# Interface swaps in a minibinder against an Rrf2 family regulator

The target was an Rrf2 family transcriptional regulator from Alphaproteobacteria.

Target sequence: MRLSLHSDYALRILMALAATGRQMSVEEIAGQYGISRNHLAKVAQRLQALGYVSAQRGRGGGLTLARGADDVGVGTVVRQFENLEGLVECMDPATSTCPVCGGCGLQNALGGALAAFLAHLDGYTLTDLVPQPSRFRTLLGVA

Starting binder sequence: SRGLSSAEARALAERYLDAIQELQERRDEEFEARGADDEEFDNDPLLYMAYRHNLAAQTALNMGDPNRALDIALEFVEYLRSQ

Backbone model:
């Protein structure tokens, strides 16, 4: 099981901005993580629409956090970027072909595990993801 | 990966990382051109492997280990050959 690329990118953008405390361009973030600029821009646009980042338009434009890092819940971000109904085929009633759907102990067990996973992440803020900003900046290769 | 100086390893790793990122950009352009949705992007194993290798290799470069970065980049090349 892994986070989708959209969720991963969303958290990476937020962590870079939290660690640097400054405006960063999509080009700078994408270059430092080694990822597609176009796709990162799409994720950044969604983060702006959700109220997590602000974007400055024009040449030399960039992203800043729109909320304090203490006010960004990790579980909330993951819920907003993940399709969690499709964890297993039978957990998505719109597409399930499982013949025991509705009575299956596996569905209940996995639903409980997913709930526990999200509840654990609800105990984390963006600040908690970057506990040593200067160390994170060194790893990322940014000032 | 064969007796390179640190400077030679860094230069070669950087060339591979630039190429891996260009591959990602080209693949994203292909997805856009055919109107691919977010699920197609998230399920593409090439984009995922490119991202993971490029991130790990870039981090190794930032920490002053260009031989490790080069090894990681070459692992991605081997992945491509197996496709």
């Amino acid at each position: 099981m892994r986070l989708s690329l959209h969720s991963d990118y969303a958290l990476r953008i937020l962590m870079a901005l939290a660690a640097t405390g400054r405006q960063m361009s999509v080009e700078e973030i994408a270059g430092q993580y080694g990822i597609s600029r176009n796709h990162l821009a799409k994720v950044a646009q969604r983060l702006q629409a959700l109220g997590y980042v602000s974007a400055q338009r024009g040449r030399g434009g960039g992203l800043t956090l729109a909320r304090g890092a203490d006010d960004v819940g990790v579980g909330t971000v993951v819920r907003q970027f993940e399709n969690l109904e499709g964890l297993v085929e039978c957990m998505d009633p719109a597409t399930s072909t499982c013949p025991v759907c509705g009575g299956c102990g596996l569905q209940n067990a996995l639903g409980g595990a997913l709930a526990a996973f999200l509840a654990h992440l609800d105990g984390y803020t963006l600040t908690d993801l970057v506990p040593q900003p200067s160390r994170f900046r060194t790893l990322l290769g940014v000032a | 990966s064969r007796g390179l100086s640190s400077a030679e390893a860094r230069a070669l790793a950087e060339r591979y990382l630039d190429a891996i990122q260009e591959l990602q950009e080209r693949r994203d352009e292909e997805f856009e051109a055919r109107g691919a949705d977010d699920e197609e992007f998230d399920n593409d194993p090439l984009l995922y492997m490119a991202y993971r290798h490029n991130l790990a290799a870039q981090t190794a470069l930032n920490m002053g280990d260009p031989n490790r970065a080069l090894d990681i980049a070459l692992e991605f090349v081997e992945y491509l050959r197996s496709q």

All structures and binding effects described here were predicted by a model, and none was measured experimentally.

## N54->D

N54, on binder helix 3, lay against target G34 and hydrogen-bonded to its backbone. For N54->D, the model expected binding to fall sharply from that of the starting design, which remained the running best. The mutant could not be placed reliably, possibly because aspartate cannot donate a hydrogen bond to a backbone carbonyl as asparagine can.

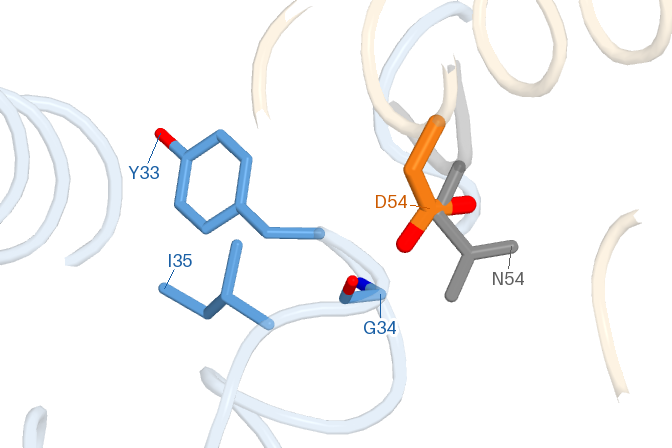
N54->D near target Y33, G34 and I35, with the old side chain gray, the new one orange and target residues blue. Here and below, any dashes link polar atoms that lie close in one sampled model; some don't hold up in repeat predictions, and the text doesn't count them.

## L47->Y

L47, on binder helix 3, only grazed target L5. According to the prediction, the L47->Y mutant bound better than the running best, and the swap was carried forward. Y47 rested against target H39. The longer aromatic side chain probably covered surface that leucine could not reach, outweighing lost contacts from binder E25 and E32 to target S36 and K42.

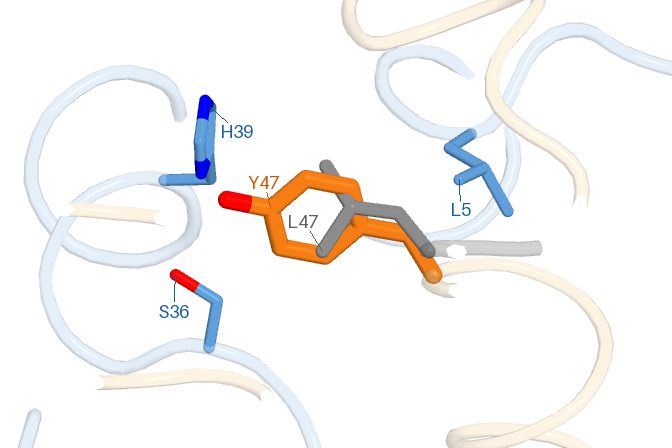
L47->Y with target L5, S36 and H39.

## F41->Y

F41, on binder helix 2, sat among target L5, H6, Y9 and H39. F41->Y seemed binding-neutral in the model and was not kept. Y41 retained only H39, but binder E32 regained its salt bridge to target K42 and binder Y47 met target L5, which may have offset the losses.

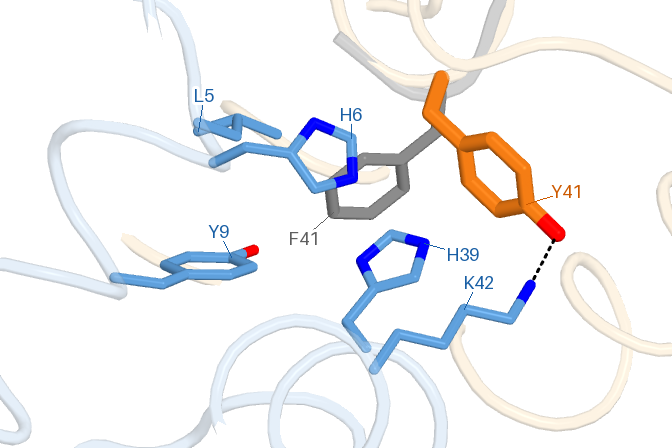
F41->Y with target L5, H6, Y9, H39 and K42.

## F41->Y and D42->Y

This mutant paired F41->Y with D42->Y, replacing a helix 2 aspartate that touched target S4 and hydrogen-bonded to target L5 and H6. With both in place, the modelled binder fell far short of the running best, and neither was kept. No dependable binding arrangement emerged. Since F41->Y alone was neutral, Y42 was the likely cause, either by itself or beside a second tyrosine.

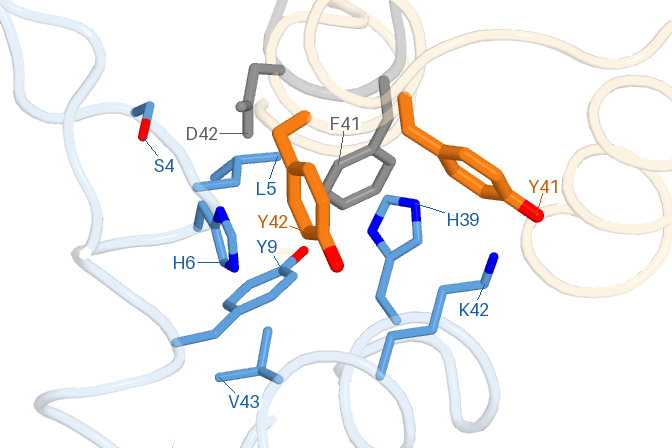
F41->Y and D42->Y with target residues including L5, H6, Y9 and H39.

## D28->H and D42->N

D28, on binder helix 1, hydrogen-bonded to target S36 and H39 and touched N38, while binder D42 held target L5 and H6. For D28->H with D42->N, the model expected a steep drop in binding, and the pair was discarded. The complex was too uncertain to interpret. Both swaps removed a negative charge, but their effects could not be separated.

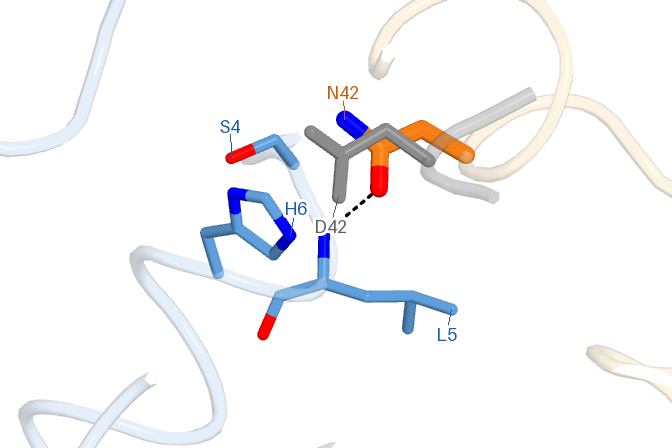
D42->N with target S4, L5 and H6.

## D38->E

D38, on binder helix 2, leaned on target H6. The D38->E mutant was predicted to bind far worse than the running best, which stayed unchanged. E38 still touched H6, while binder D42 lost part of its hold on that histidine. Similar losses had accompanied the neutral F41->Y, so the contacts did not explain so large a drop.

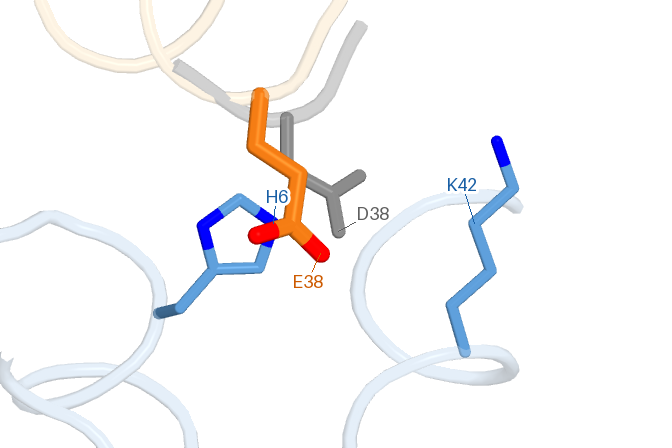
D38->E with target H6 and K42.

## Y48->E

Y48, on binder helix 3, lay across target R2 and L5. Y48->E seemed to hurt computed binding and was dropped. E48 made no lasting target contact, and the binder shifted. The ring apparently supplied packing that a negative charge could not replace, even near an arginine.

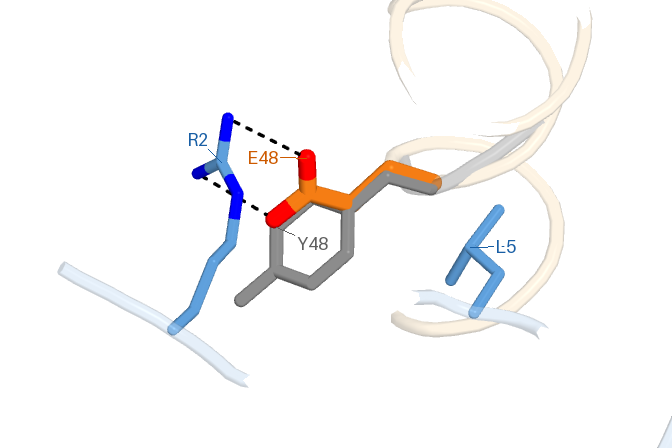
Y48->E with target R2 and L5.

## N62->D

N62, on binder helix 3, hydrogen-bonded to the backbone of target L139 and L140 and touched G141. With N62->D in place, the binder was predicted to underperform the running best by a wide margin, and the swap was rejected. Its placement was uncertain. Aspartate kept the shape but lacked the amide donor that these backbone groups probably required.

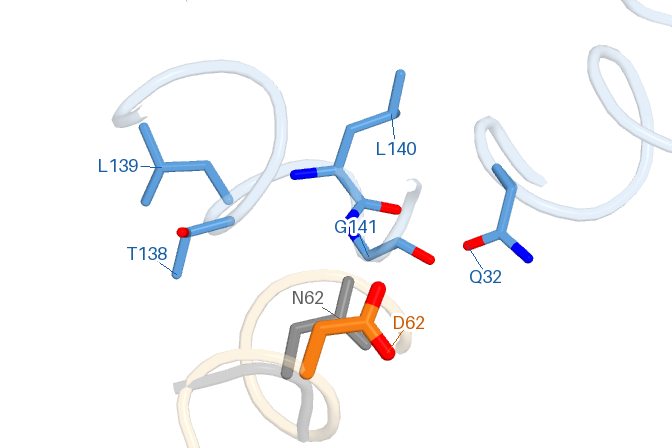
N62->D, laid onto the earlier design's pose, with target Q32 and T138 to G141.

## T59->G

T59, on binder helix 3, rested on target L139. For T59->G, the model expected binding to fall, so threonine stayed. G59 scarcely reached L139. Removing the side chain probably cost packing, and glycine may also have loosened the helix.

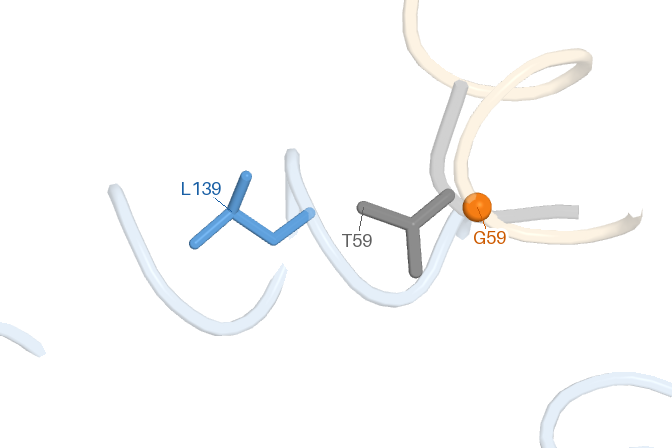
T59->G with target L139.

## Q24->R and F41->Y

Q24, on binder helix 1, hydrogen-bonded to the backbone of target G34 and touched I35, while binder F41 lay against target L5, H6, Y9 and H39. According to the prediction, the mutant carrying Q24->R and F41->Y bound far worse than the running best, and it was set aside. No reliable complex was obtained. Because F41->Y alone was neutral, the longer, charged arginine was the likelier cause, although it was never tried singly.

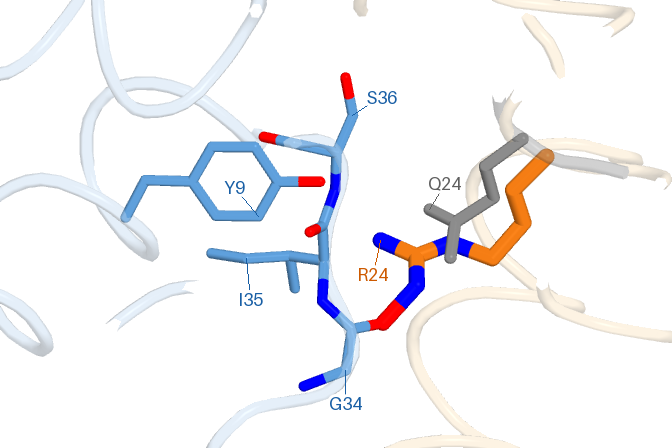
Q24->R with target Y9, G34, I35 and S36.

## Y48->D

Y48->D put a short acid in place of the binder ring covering target R2 and L5. The swap seemed to hurt predicted binding severely and was not retained. The model could not settle on a placement. As with glutamate, lost packing was the likely cause, and aspartate had even less nonpolar surface to offer.

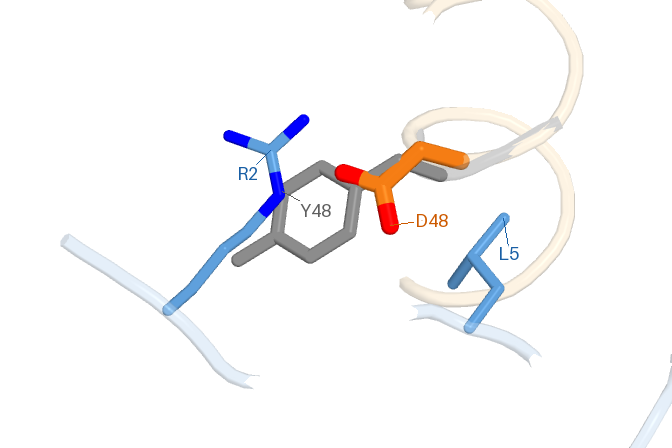
Y48->D, laid onto the earlier design's pose, with target R2 and L5.

## E25->H

E25, on binder helix 1, formed a salt bridge with target R37. With E25->H in place, the modelled binder appeared to underperform the running best, so glutamate remained. H25 found no steady partner, and binder Q21 lost its hydrogen bond to the backbone of target I35. A mostly neutral histidine presumably could not replace the charge pairing.

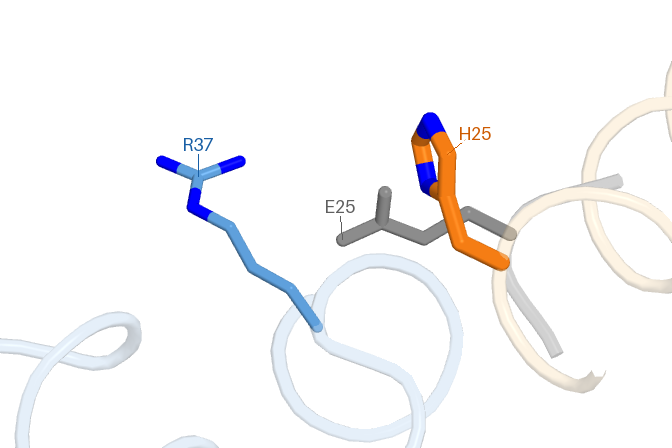
E25->H with target R37.

## N62->Q

N62->Q lengthened the binder side chain that hydrogen-bonded to the backbone of target L139 and L140. The model expected binding to fall greatly, and asparagine was kept. No trustworthy arrangement emerged. Together with N62->D, this suggested that the site needed both an amide and the reach of asparagine.

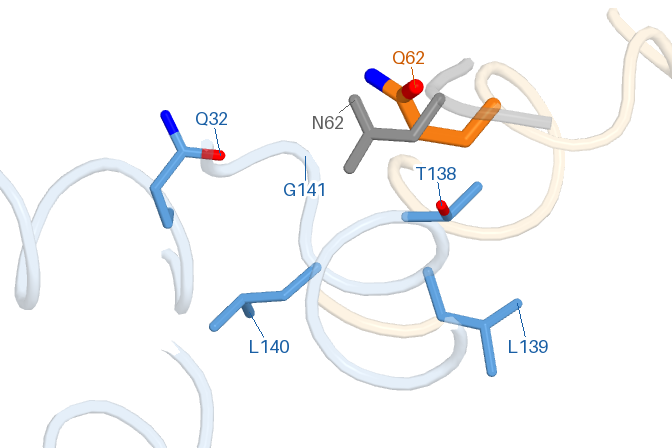
N62->Q with target Q32 and T138 to G141.

## D28->T

D28->T replaced the binder aspartate that engaged target S36, N38 and H39. The mutant was predicted to bind worse than the running best and was dropped. The binder adopted a different pose, in which T28 merely brushed target K42. The carboxylate's hydrogen bonds may therefore have helped set the binder's orientation.

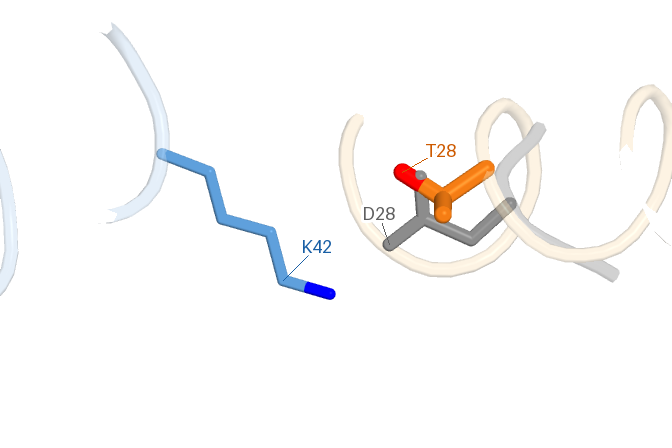
D28->T with target K42, showing the old binder laid onto the new pose.

## D38->E and Q58->R

Binder D38 touched target H6, and Q58, on binder helix 3, made only glancing contact with target Q32. Together, D38->E and Q58->R seemed to help computed binding, and both joined L47->Y in the running best. E38 stayed against H6, while R58 hydrogen-bonded to the backbone of target G31. D38->E alone had fared far worse on the same background, so the gain probably came from arginine's long reach to that backbone, although an effect specific to the pair remained possible.

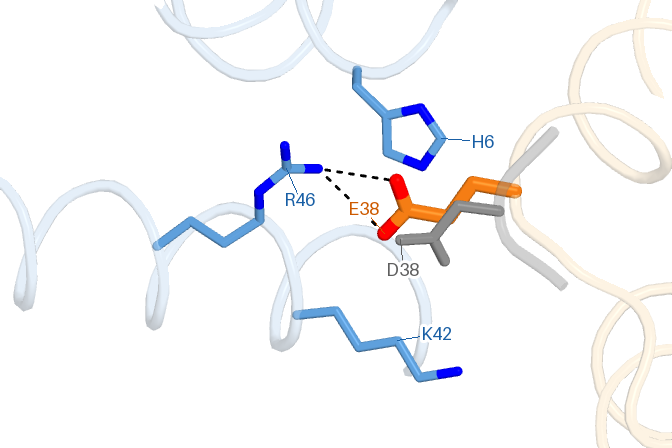
D38->E with target H6, K42 and R46.

## D42->F

In the new running best, binder D42 touched target S4 and hydrogen-bonded to R2, L5 and H6. With D42->F in place, the binder was predicted to outbind the running best, and the swap was carried forward. F42 nestled among target H6, Y9, H39, K42 and V43, while binder F41 gained contact with target N38 and a backbone hydrogen bond to H39. Burying a ring probably repaid the lost polar bonds. Tyrosine's earlier poor showing here may have reflected its hydroxyl, the accompanying F41->Y or the different background.

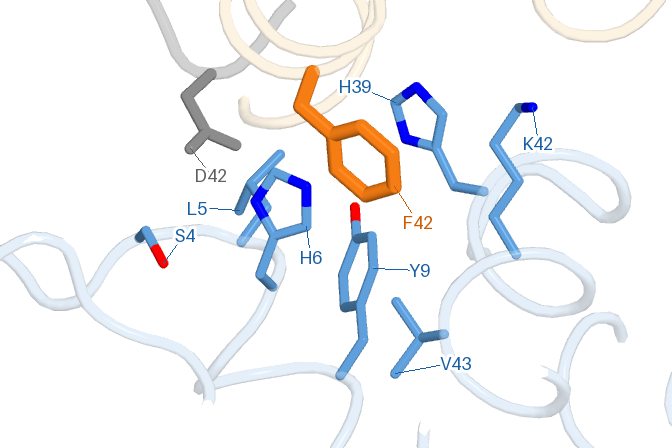
D42->F with target residues including H6, Y9, H39, K42 and V43.

## L55->W

L55, on binder helix 3, sat against target Y33. For L55->W, the model expected binding to fall sharply, so leucine stayed. W55 touched both Y33 and R12 of the target, but binder E38 lost its hydrogen bond to target H6, and binder R58 lost contact with target Q32. The bulky indole may have disturbed the wider fit despite adding a contact of its own.

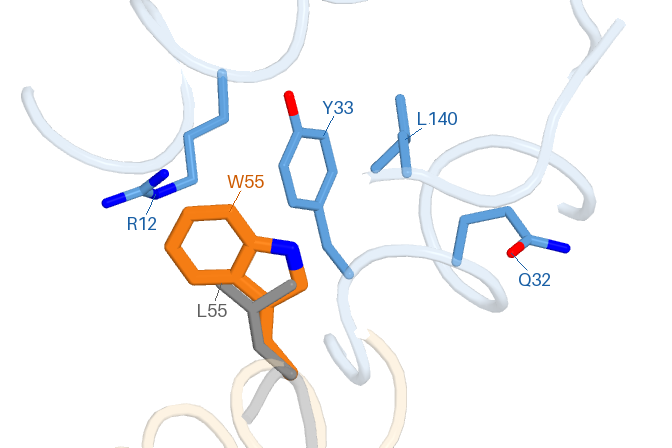
L55->W with target R12, Q32, Y33 and L140.

## The final design and what the target favored

The best design overall carried D38->E, D42->F, L47->Y and Q58->R. It was predicted to bind far better than the start, and its interface was modelled with confidence.

Final binder sequence: SRGLSSAEARALAERYLDAIQELQERRDEEFEARGADEEEFFNDPLYYMAYRHNLAARTALNMGDPNRALDIALEFVEYLRSQ

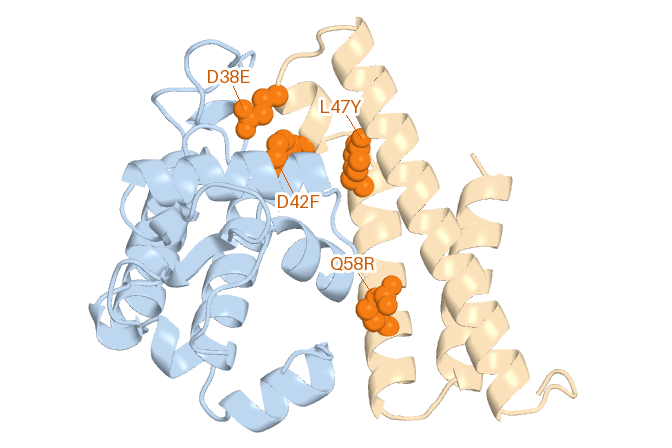
The whole final complex, with the target pale blue, the binder pale orange and side chains that differ from the start as orange spheres.

The predictions favored aromatic side chains over the target surface around L5, H6, Y9 and H39: phenylalanine at binder position 42, tyrosine at 47 and 48, and phenylalanine at 41, where tyrosine alone was neutral. Binder Y51, which was never varied, extended this patch and hydrogen-bonded to target D8 and R12.

Around those rings, the predictions favored polar groups matched to their partners. Binder N54, R58, N62 and probably Q24 suited exposed target backbone, most likely as hydrogen-bond donors. Acids were preferred at binder 28, facing target S36, and at 25, although that residue's salt bridge to target R37 was not among the final contacts. Binder E38 was favored only alongside R58. Modest side chains served at binder L55 and T59, against target Y33 and L139 respectively.

The swaps to avoid, as modelled, were acids at binder positions 48, 54 and 62, a longer amide at 62, histidine at 25, threonine at 28, glycine at 59 and tryptophan at 55.